The target is a SnoaL-like domain-containing protein from Cytophagales.

Target sequence: MDSYQAKKLVTDYIEAYNRFDVAGMMAPLHDEVTFRNVAGGEVSLTTHGKAEFQAQAEQAKQYFSQREQRVTDWQIADNRVEVLIDYSAVAAMDFPNGLKTGDTLQLQGKSVFQFADGKIIAIDDIS

Starting binder sequence: MNKEEEKEEIKRVIYEIAKHLDNRELLTFLKILPFIQQLADEGISKVTEEDYNALIRALRGVPKEPHGFRELWKVVDRIRERIRRQ

Predicted starting complex, target first:
């Protein structure tokens, strides 16, 4: 897969995420996609296949009224794209840790995308 | 403990865990929360060994410190003890 095609798939995925558009997030995904959340060096969540991904992505829509992954850096290689992300979100509810409805949450992270058959087959969200 | 009391206890534990999280930890916790809410809805007494193993896989990477994550692991330990008694 050339770098233009890889970047387009990742861009489409991230823009859909920012719109709360789960169907749009799934469109660039391989049927056997794996998603992993990595926190503090440990995998904290793994989903296998589109059905598990969809269920997780739909549930994630309830916590914030606005969310944005803004890419600040691209590292593109054969079958691998790594992006650095400035993440921001606006709370849709009061959280027990003191984050209140309307408060902005900001933090930085990294996502790694891998490809097979012209689709995204692996996503690692690293924080 | 009856089913309603179990649901309230699980809600209390979820709240206690979340009180101690910074925002980065909160985002991680929110990703595993659907598993915890499913357990709360079905009751701890109905948790199968398979459900427990799925919960353990979902909790990989959740730190056992600071104090808020300690309360999460106490809930996990109670579930393990109940399963072992069955």
């Amino acid at each position: 897969m050339d770098s233009y095609q890889a970047k387009k798939l990742v861009t489409d995925y991230i823009e859909a995420y920012n719109r709360f558009d789960v169907a749009g997030m799934m469109a660039p995904l391989h049927d056997e996609v794996t998603f992993r959340n990595v926190a503090g060096g440990e995998v904290s969540l793994t989903t296998h296949g589109k059905a598990e991904f969809q269920a997780q992505a739909e549930q994630a829509k309830q916590y914030f009224s606005q969310r944005e992954q803004r890419v600040t850096d691209w590292q593109i290689a054969d079958n691998r794209v790594e992006v650095l992300i400035d993440y921001s979100a606006v709370a849709a509810m009061d959280f027990p840790n003191g984050l209140k409805t309307g408060d902005t949450l900001q933090l930085q992270g990294k996502s790694v995308f891998q490809f097979a058959d012209g689709k995204i087959i692996a996503i690692d969200d690293i924080s | 403990m009856n089913k309603e009391e179990e649901k309230e206890e699980i809600k209390r534990v979820i709240y206690e865990i979340a009180k101690h999280l910074d925002n980065r930890e909160l985002l991680t916790f929110l990703k595993i929360l659907p598993f915890i809410q499913q357990l709360a809805d079905e009751g701890i007494s109905k948790v199968t060994e398979e459900d427990y193993n799925a919960l353990i896989r979902a909790l990989r990477g959740v730190p056992k410190e600071p104090h808020g994550f300690r309360e999460l692991w106490k809930v996990v330990d109670r579930i393990r003890e109940r399963i072992r008694r069955q």

Every structure here is computed, and the effect of each sequence change is inferred from those predictions rather than measured.

## Mutant 1: positions 24, 33 and 60

The binder takes lysine in place of Arg24, isoleucine in place of Leu33 and glutamate in place of Arg60. Arg24 rests on target Leu107 and hydrogen-bonds to the Gln108 backbone, while the other two only graze the target. The replacements are predicted to preserve affinity, and the starting design remains the parent sequence.

Lys24 keeps Leu107 and trades the hydrogen bond for contact with target Ser127. Glu60 forms a backbone hydrogen bond with target Ser44, and binder Phe35 reaches target Leu45. Gains and losses may cancel.

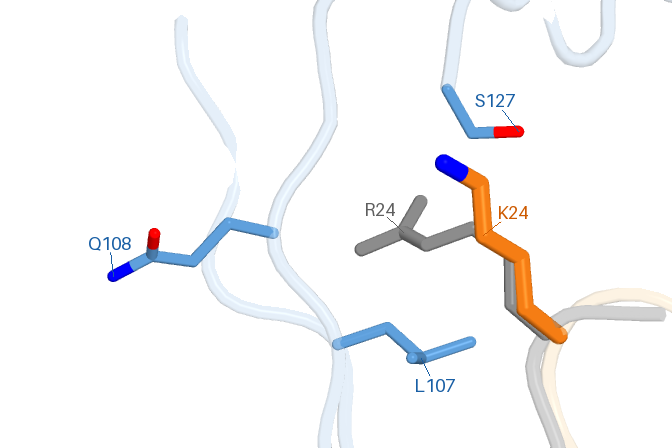
Lysine in place of Arg24 near target Leu107, Gln108 and Ser127, with the old side chain gray, the new one orange and target residues blue. These views use one predicted model apiece and draw its polar contacts as dashes; the description keeps to bonds found in a majority of the models.

## Mutant 2: positions 19, 57 and 58

This mutant has phenylalanine in place of Lys19, proline in place of Arg57 and isoleucine in place of Ala58. Lys19 lies against target Pro96, and the others brush the target strand around Ser44. In the model it engages the target less tightly than the parent sequence, which stays.

No reliable bound arrangement emerges. Proline lacks the backbone NH that a helix needs, so disruption of helix 3 is one possible cause.

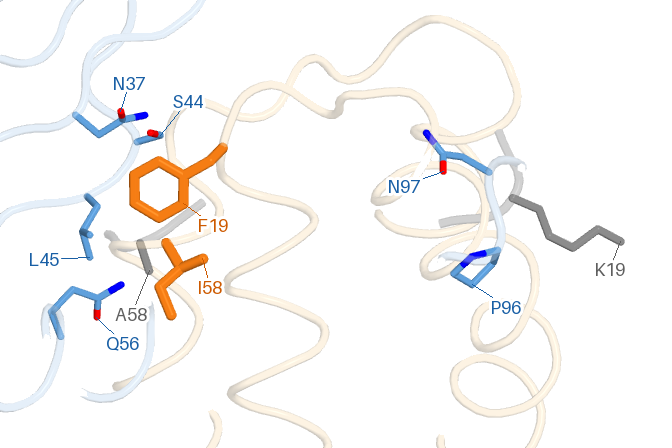
Phenylalanine in place of Lys19 and isoleucine in place of Ala58, laid onto the parent's pose near target Ser44, Leu45, Pro96 and Asn97.

## Mutant 3: positions 18 and 42

The binder receives methionine in place of Ala18 and lysine in place of Glu42. Ala18, in helix 1, touches target Pro96 and shares a backbone hydrogen bond with Asn97; binder Glu42 has no lasting contact. This variant is predicted to bind far more tightly and becomes the parent sequence.

Met18 keeps both interactions and extends to target Phe95, while Lys42 stays clear. A longer, flexible nonpolar side chain plausibly covers this hydrophobic loop better, though the charge reversal could also contribute.

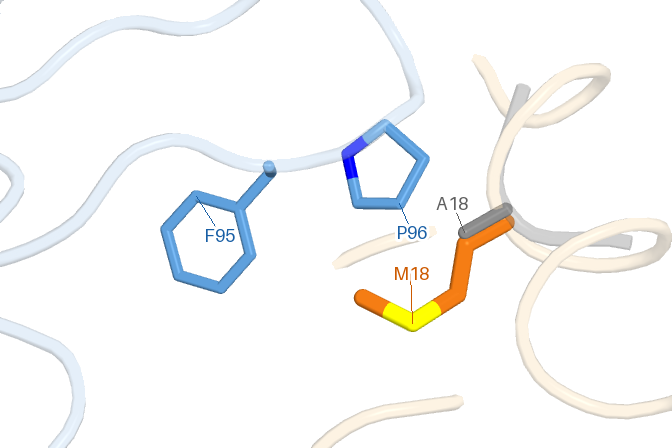
Methionine in place of Ala18, beside target Phe95 and Pro96.

## Mutant 4: positions 15, 26 and 33

The replacements are glutamate in place of Tyr15, tryptophan in place of Leu26 and methionine in place of Leu33. The old residues meet target Pro96, Phe95 and, faintly, Tyr63, respectively. In short, the prediction is much worse, and the parent sequence stands.

The model cannot place this binder with confidence. Glutamate removes a ring from against Pro96, and tryptophan may be too bulky beside Phe95; either could be responsible.

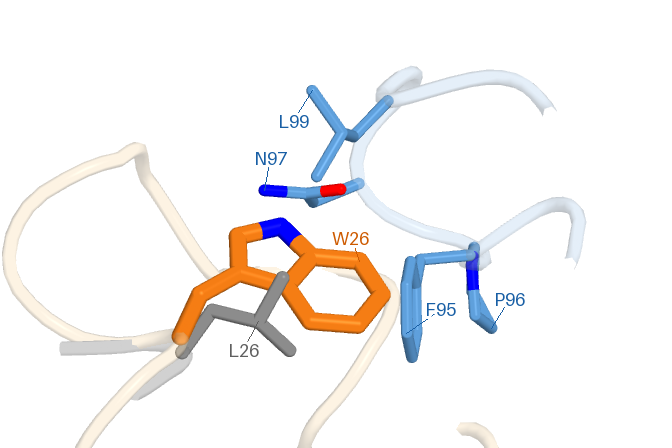
Tryptophan in place of Leu26, laid onto the parent's pose near target Phe95, Pro96, Asn97 and Leu99.

## Mutant 5: positions 19 and 62

Here the binder has glutamate in place of Lys19, which touches target Pro96, and isoleucine in place of Val62, a loop residue without stable contact. The pair is expected to leave affinity about unchanged and is not carried forward.

Glu19 still meets Pro96, and Ile62 adds no contact. The contact at 19 probably depends little on charge.

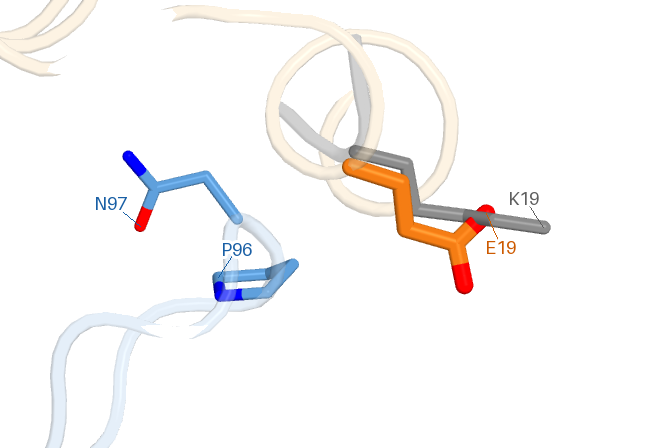
Glutamate in place of Lys19, beside target Pro96 and Asn97.

## Mutant 6: positions 21, 26 and 33

This mutant carries tyrosine in place of Leu21 and methionine in place of both Leu26 and Leu33. Leu21's backbone hydrogen-bonds to target Asn97, Leu26 meets Phe95, and Leu33 skims Tyr63. Its modelled hold on the target is looser, so the parent sequence stays.

Tyr21 keeps the backbone bond, Met26 adds target Asn97, and Met33 remains marginal. However, binder Met18 loses target Phe95 and binder Leu30 loses target Phe64, suggesting a poorer fit against the aromatic surface.

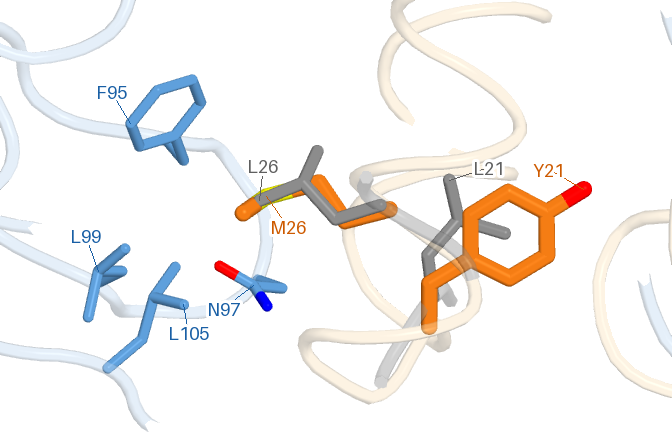
Methionine in place of Leu26 and tyrosine in place of Leu21, near target Phe95, Asn97, Leu99 and Leu105.

## Mutant 7: positions 28, 57 and 69

The binder takes asparagine in place of Thr28, glutamine in place of Arg57 and methionine in place of Phe69. Thr28, in helix 2, touches target Ala39; Arg57 grazes target Ser44 and Leu45; Phe69 makes no steady contact. Predicted binding is much tighter, and this becomes the parent sequence.

Asn28 keeps Ala39 and hydrogen-bonds to target Asn37 and Ser127, polar partners well suited to an amide. Gln57 settles against target Val43, while Met69 stays away. Binder Ile32 and Arg60 gain target Ser44 and Glu42, respectively. A closer fit along these strands apparently outweighs Met18 losing target Phe95 and Leu27 losing target Leu105, though no replacement is isolated.

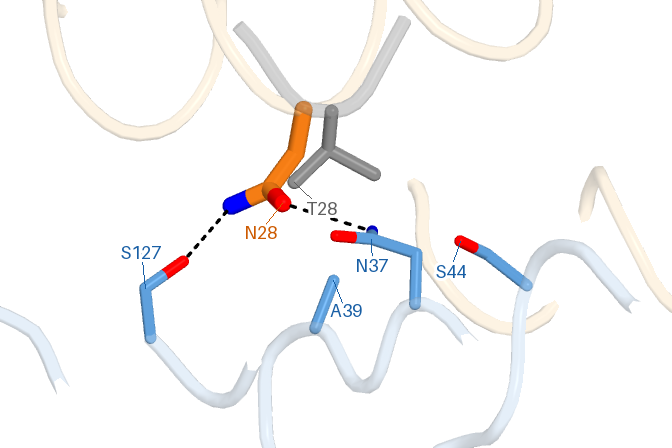
Asparagine in place of Thr28, among target Asn37, Ala39, Ser44 and Ser127.

## Mutant 8: positions 19, 26 and 61

The replacements are threonine in place of Lys19, proline in place of Leu26 and valine in place of Gly61. Lys19 and Leu26 contact target Pro96 and Phe95, respectively, and Gly61 skims target Ala39, Glu42 and Ser44. The computed verdict is far worse, and all three are dropped.

No dependable complex is found. Proline probably distorts helix 2, the main contact helix, and valine may crowd the target's strands.

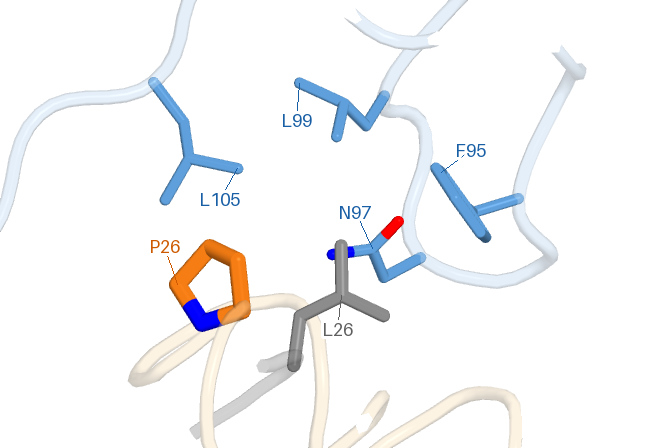
Proline in place of Leu26, near target Phe95, Asn97, Leu99 and Leu105.

## Mutant 9: positions 18, 57 and 61

This mutant has alanine in place of Met18, arginine in place of Gln57 and alanine in place of Gly61. Met18 touches target Pro96, Gln57 touches Val43, and Gly61 is at the interface's fringe. The set is predicted to reduce affinity sharply, leaving the parent sequence unchanged.

Ala18 keeps Pro96, but Arg57 only brushes Val43 and Ser44. Ala61 meets target Ser44, and binder Lys31 gains a salt bridge to target Asp125. These additions seem not to make up for the two returns to starting residues.

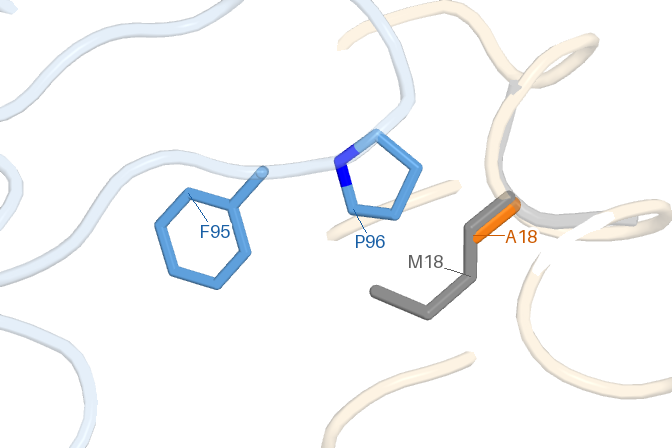
Alanine in place of Met18, beside target Phe95 and Pro96.

## Mutant 10: positions 15, 27 and 32

The binder receives phenylalanine in place of Tyr15, valine in place of Leu27 and glutamine in place of Ile32. Tyr15 contacts target Pro96, Leu27 nestles among Phe64, Tyr87 and Leu107, and Ile32 meets Ser44. The mutant is expected to engage less tightly than the parent sequence and is set aside.

Phe15 keeps Pro96, and Gln32 adds hydrogen bonding to Ser44. Val27 touches target Leu105 and Leu107 but neither aromatic ring, so an underfilled hydrophobic pocket is the likeliest cost.

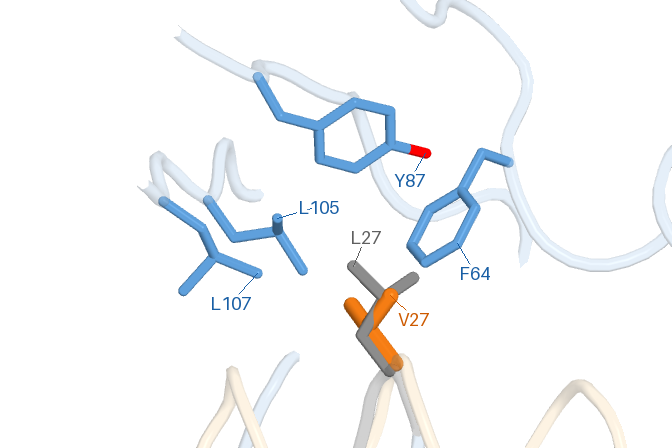
Valine in place of Leu27, among target Phe64, Tyr87, Leu105 and Leu107.

## Mutant 11: positions 13, 18 and 61

Here the binder has lysine in place of Val13 and alanine in place of both Met18 and Gly61. Val13 has no regular contact, Met18 lies against target Pro96, and Gly61 skims the strands. This variant binds less tightly in the prediction, and the parent sequence stays.

Lys13 makes no contact, Ala18 keeps Pro96, and Ala61 again meets target Ser44, while binder Arg60 loses target Glu42. The drop is smaller than in mutant 9, hinting that keeping Gln57 helps, although position 13 also differs.

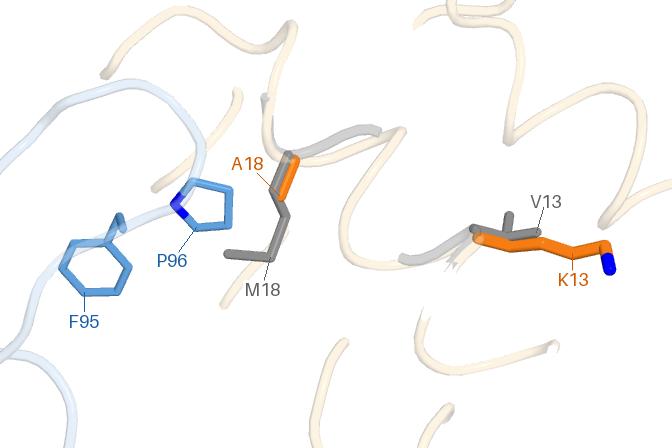
Alanine in place of Met18 and lysine in place of Val13, shown with target Phe95 and Pro96.

## Mutant 12: positions 18 and 60

The replacements are phenylalanine in place of Met18, which touches target Pro96, and leucine in place of Arg60, which touches target Glu42. Summed up, the predicted result is much worse, and neither is kept.

Both contacts persist, and binder Arg24 and Leu27 gain target Ser127 and Leu105, respectively, but binder Asn23 loses its hydrogen bond to target Asn97. A rigid ring may fit that loop less well than methionine, and leucine offers no charge to complement Glu42.

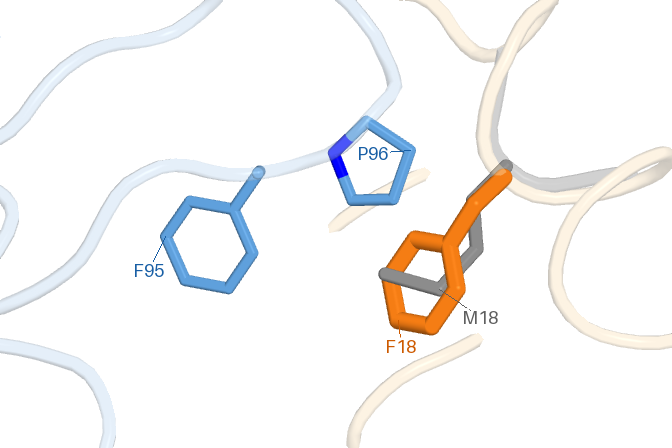
Phenylalanine in place of Met18, beside target Phe95 and Pro96.

## Mutant 13: positions 18, 28 and 57

The binder takes alanine in place of Met18, threonine in place of Asn28 and arginine in place of Gln57, all starting residues. Met18 contacts target Pro96, Asn28 bonds to Asn37 and Ser127, and Gln57 meets Val43. This is predicted to lower affinity greatly, so the parent sequence stands.

Ala18 regains its backbone bond to target Asn97, and Leu27 regains target Leu105. But Thr28 loses the hydrogen bonds, Arg57 makes only glancing contact, and binder Ile32 and Arg60 leave the strand. The three replaced residues appear important as a group.

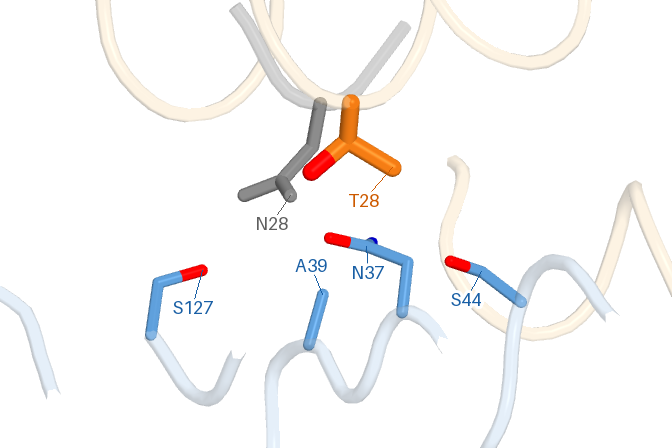
Threonine in place of Asn28, among target Asn37, Ala39, Ser44 and Ser127.

## Mutant 14: positions 19, 23 and 28

This mutant carries glutamate in place of both Lys19 and Asn23, and phenylalanine in place of Asn28. Lys19 touches target Pro96, Asn23 hydrogen-bonds to Asn97 and touches Leu105, and Asn28 bonds to Asn37 and Ser127. Its modelled engagement is far weaker, and it is discarded.

The binder has no trustworthy placement. Since Glu19 is tolerated in mutant 5, suspicion falls on losing the asparagines, whose amides can both donate and accept hydrogen bonds.

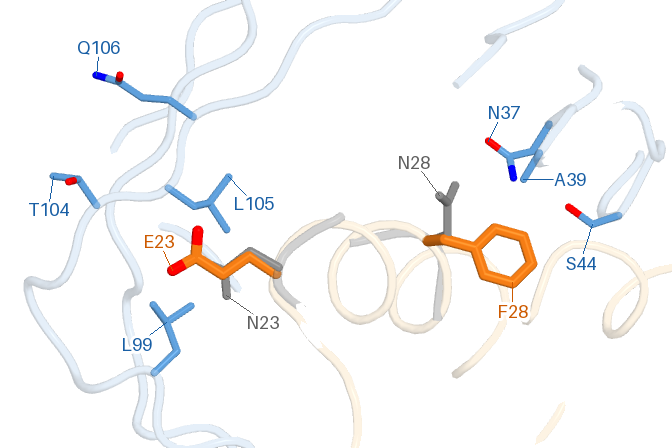
Glutamate in place of Asn23 and phenylalanine in place of Asn28, near target Asn37, Ala39, Ser44, Leu99 and Leu105.

## Mutant 15: positions 26, 30 and 58

The binder receives phenylalanine in place of Leu26, methionine in place of Leu30 and leucine in place of Ala58. Both original leucines contact target Phe95, Leu30 also meets Tyr63 and Phe64, and Ala58 grazes Ser44. This variant is predicted to bind much less tightly than the parent sequence, which remains.

The model settles on no convincing complex. Reshaping both leucines may spoil their fit against the aromatic cluster, though added bulk at 58 could also interfere.

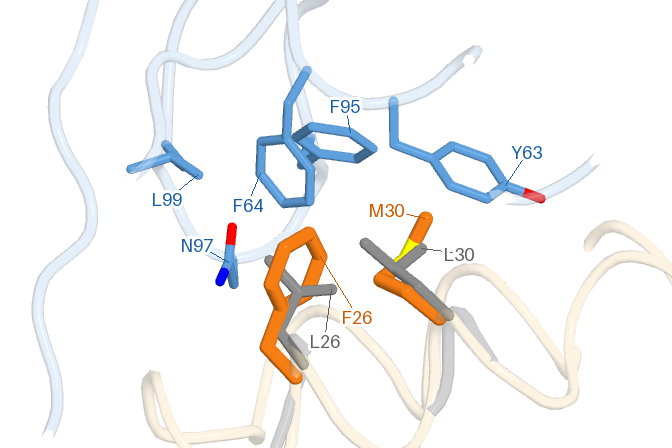
Phenylalanine in place of Leu26 and methionine in place of Leu30, near target Tyr63, Phe64 and Phe95.

## Mutant 16: positions 11, 53 and 56

The binder has tyrosine in place of Lys11, glutamate in place of Asn53 and valine in place of Ile56. None of the old residues, in helices 1 and 3, consistently touches the target. In a word, the prediction is better, and this becomes the parent sequence.

The new residues also stay off the target, but binder Gln57 gains a hydrogen bond to the backbone of target Val43. A small adjustment of helix 3 could be responsible.

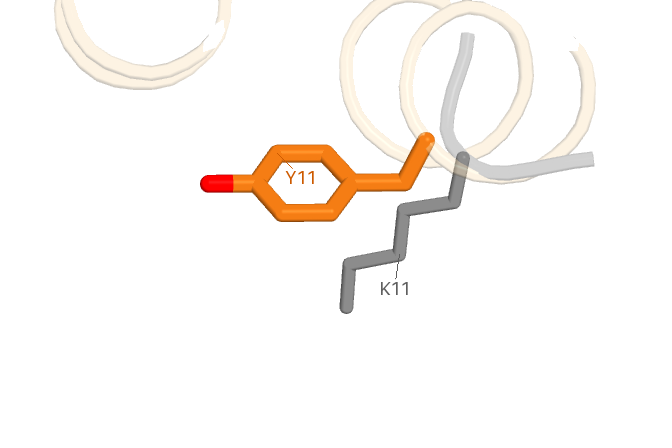
Tyrosine in place of Lys11, with no target residue close enough to draw.

## Mutant 17: positions 13, 66 and 67

The replacements are leucine in place of Val13, in helix 1, and lysine in place of Pro66 and proline in place of His67, in a binder loop. None of these positions has a stable target contact. Together they are predicted to enhance affinity and are adopted into the parent sequence.

They still make no contact, while binder Gln57 exchanges its new hydrogen bond for contact with target Ser44. The contacts do not explain the gain; leucine's greater preference for helices might help.

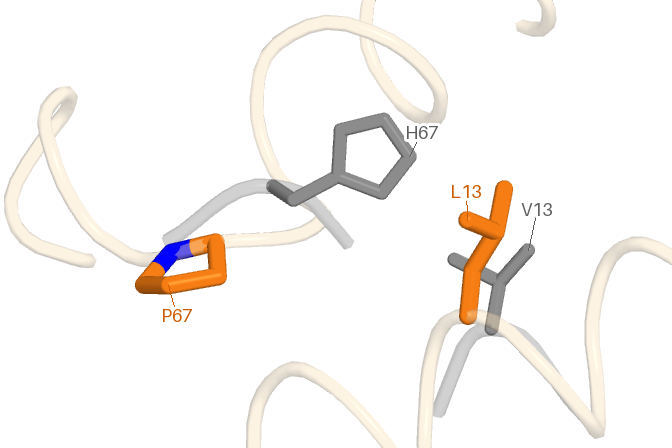
Leucine in place of Val13 and proline in place of His67, with no target residue near enough to show.

## Mutant 18: positions 24 and 26

This mutant has glutamine in place of Arg24 and tyrosine in place of Leu26. Arg24 contacts target Leu107 and the Gln108 backbone, and Leu26 meets Phe95. It is expected to hold the target less tightly, and the parent sequence stays.

Gln24 keeps Leu107 but hydrogen-bonds to target Ser127 instead of Gln108. Tyr26 spreads across target Phe95, Pro96 and Asn97, while binder Leu30 loses Phe95. The larger ring may gain its contacts at its neighbor's expense.

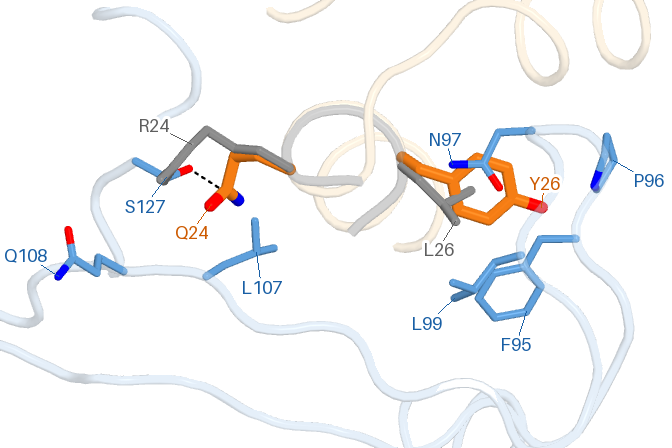
Glutamine in place of Arg24 and tyrosine in place of Leu26, near target Phe95, Pro96, Asn97, Leu107, Gln108 and Ser127.

## Mutant 19: positions 19, 30 and 58

The binder takes arginine in place of Lys19, phenylalanine in place of Leu30 and lysine in place of Ala58. Lys19 touches target Pro96, Leu30 sits among Tyr63, Phe64 and Phe95, and Ala58 brushes Ser44. Predicted binding is weaker than for the parent sequence, and the mutant is not kept.

Arg19 keeps Pro96, Lys58 remains peripheral, and binder Leu26 gains target Asn97. However, Phe30 misses Phe64, and binder Gln57 loses target Val43 and Ser44. The bulkier residues may shift the binder on both surfaces.

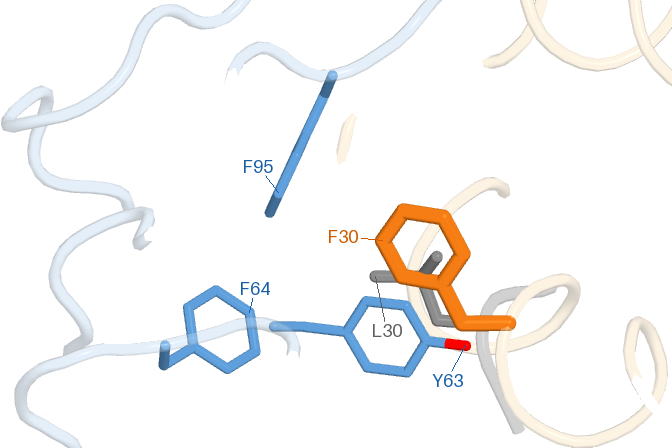
Phenylalanine in place of Leu30, beside target Tyr63, Phe64 and Phe95.

## The resulting design

The best design overall is mutant 17, which accumulates the replacements of mutants 3, 7, 16 and 17. It has a confidently modelled interface and is predicted to bind far more tightly than the starting binder.

Final sequence: MNKEEEKEEIYRLIYEIMKHLDNRELLNFLKILPFIQQLADKGISKVTEEDYEALVQALRGVPKEKPGMRELWKVVDRIRERIRRQ

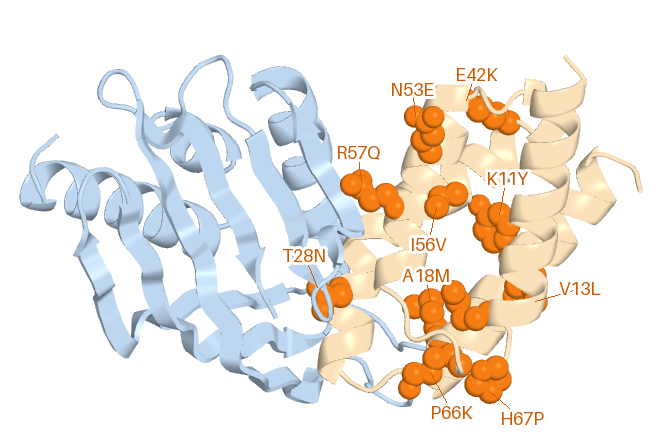
The whole final complex, with the target pale blue, the binder pale orange and side chains that differ from the start as orange spheres.

## What the predictions favor

The predictions favor leucines at binder positions 26, 27 and 30, facing target Tyr63, Phe64, Tyr87, Phe95 and Leu107. Every mutant altering one of them fares worse, though always alongside other replacements. Against target Pro96, they favor Tyr15 and a flexible Met18 over alanine or phenylalanine at 18, while position 19 accepts either charge.

Around this core, they favor neutral amides: Asn23 for target Asn97, Asn28 for Asn37 and Ser127, and Gln57 along Val43 and Ser44. Binder Arg24 and Lys31 add hydrogen bonds, and Ile32, Pro34 and Arg60 complete the rim. Positions away from the target are also worth varying.

The predictions argue against proline newly placed within the contact helices, aromatic bulk at binder positions 26, 28 or 30, enlargement at 58 or 61, and new peripheral contacts that cost the central leucines their fit.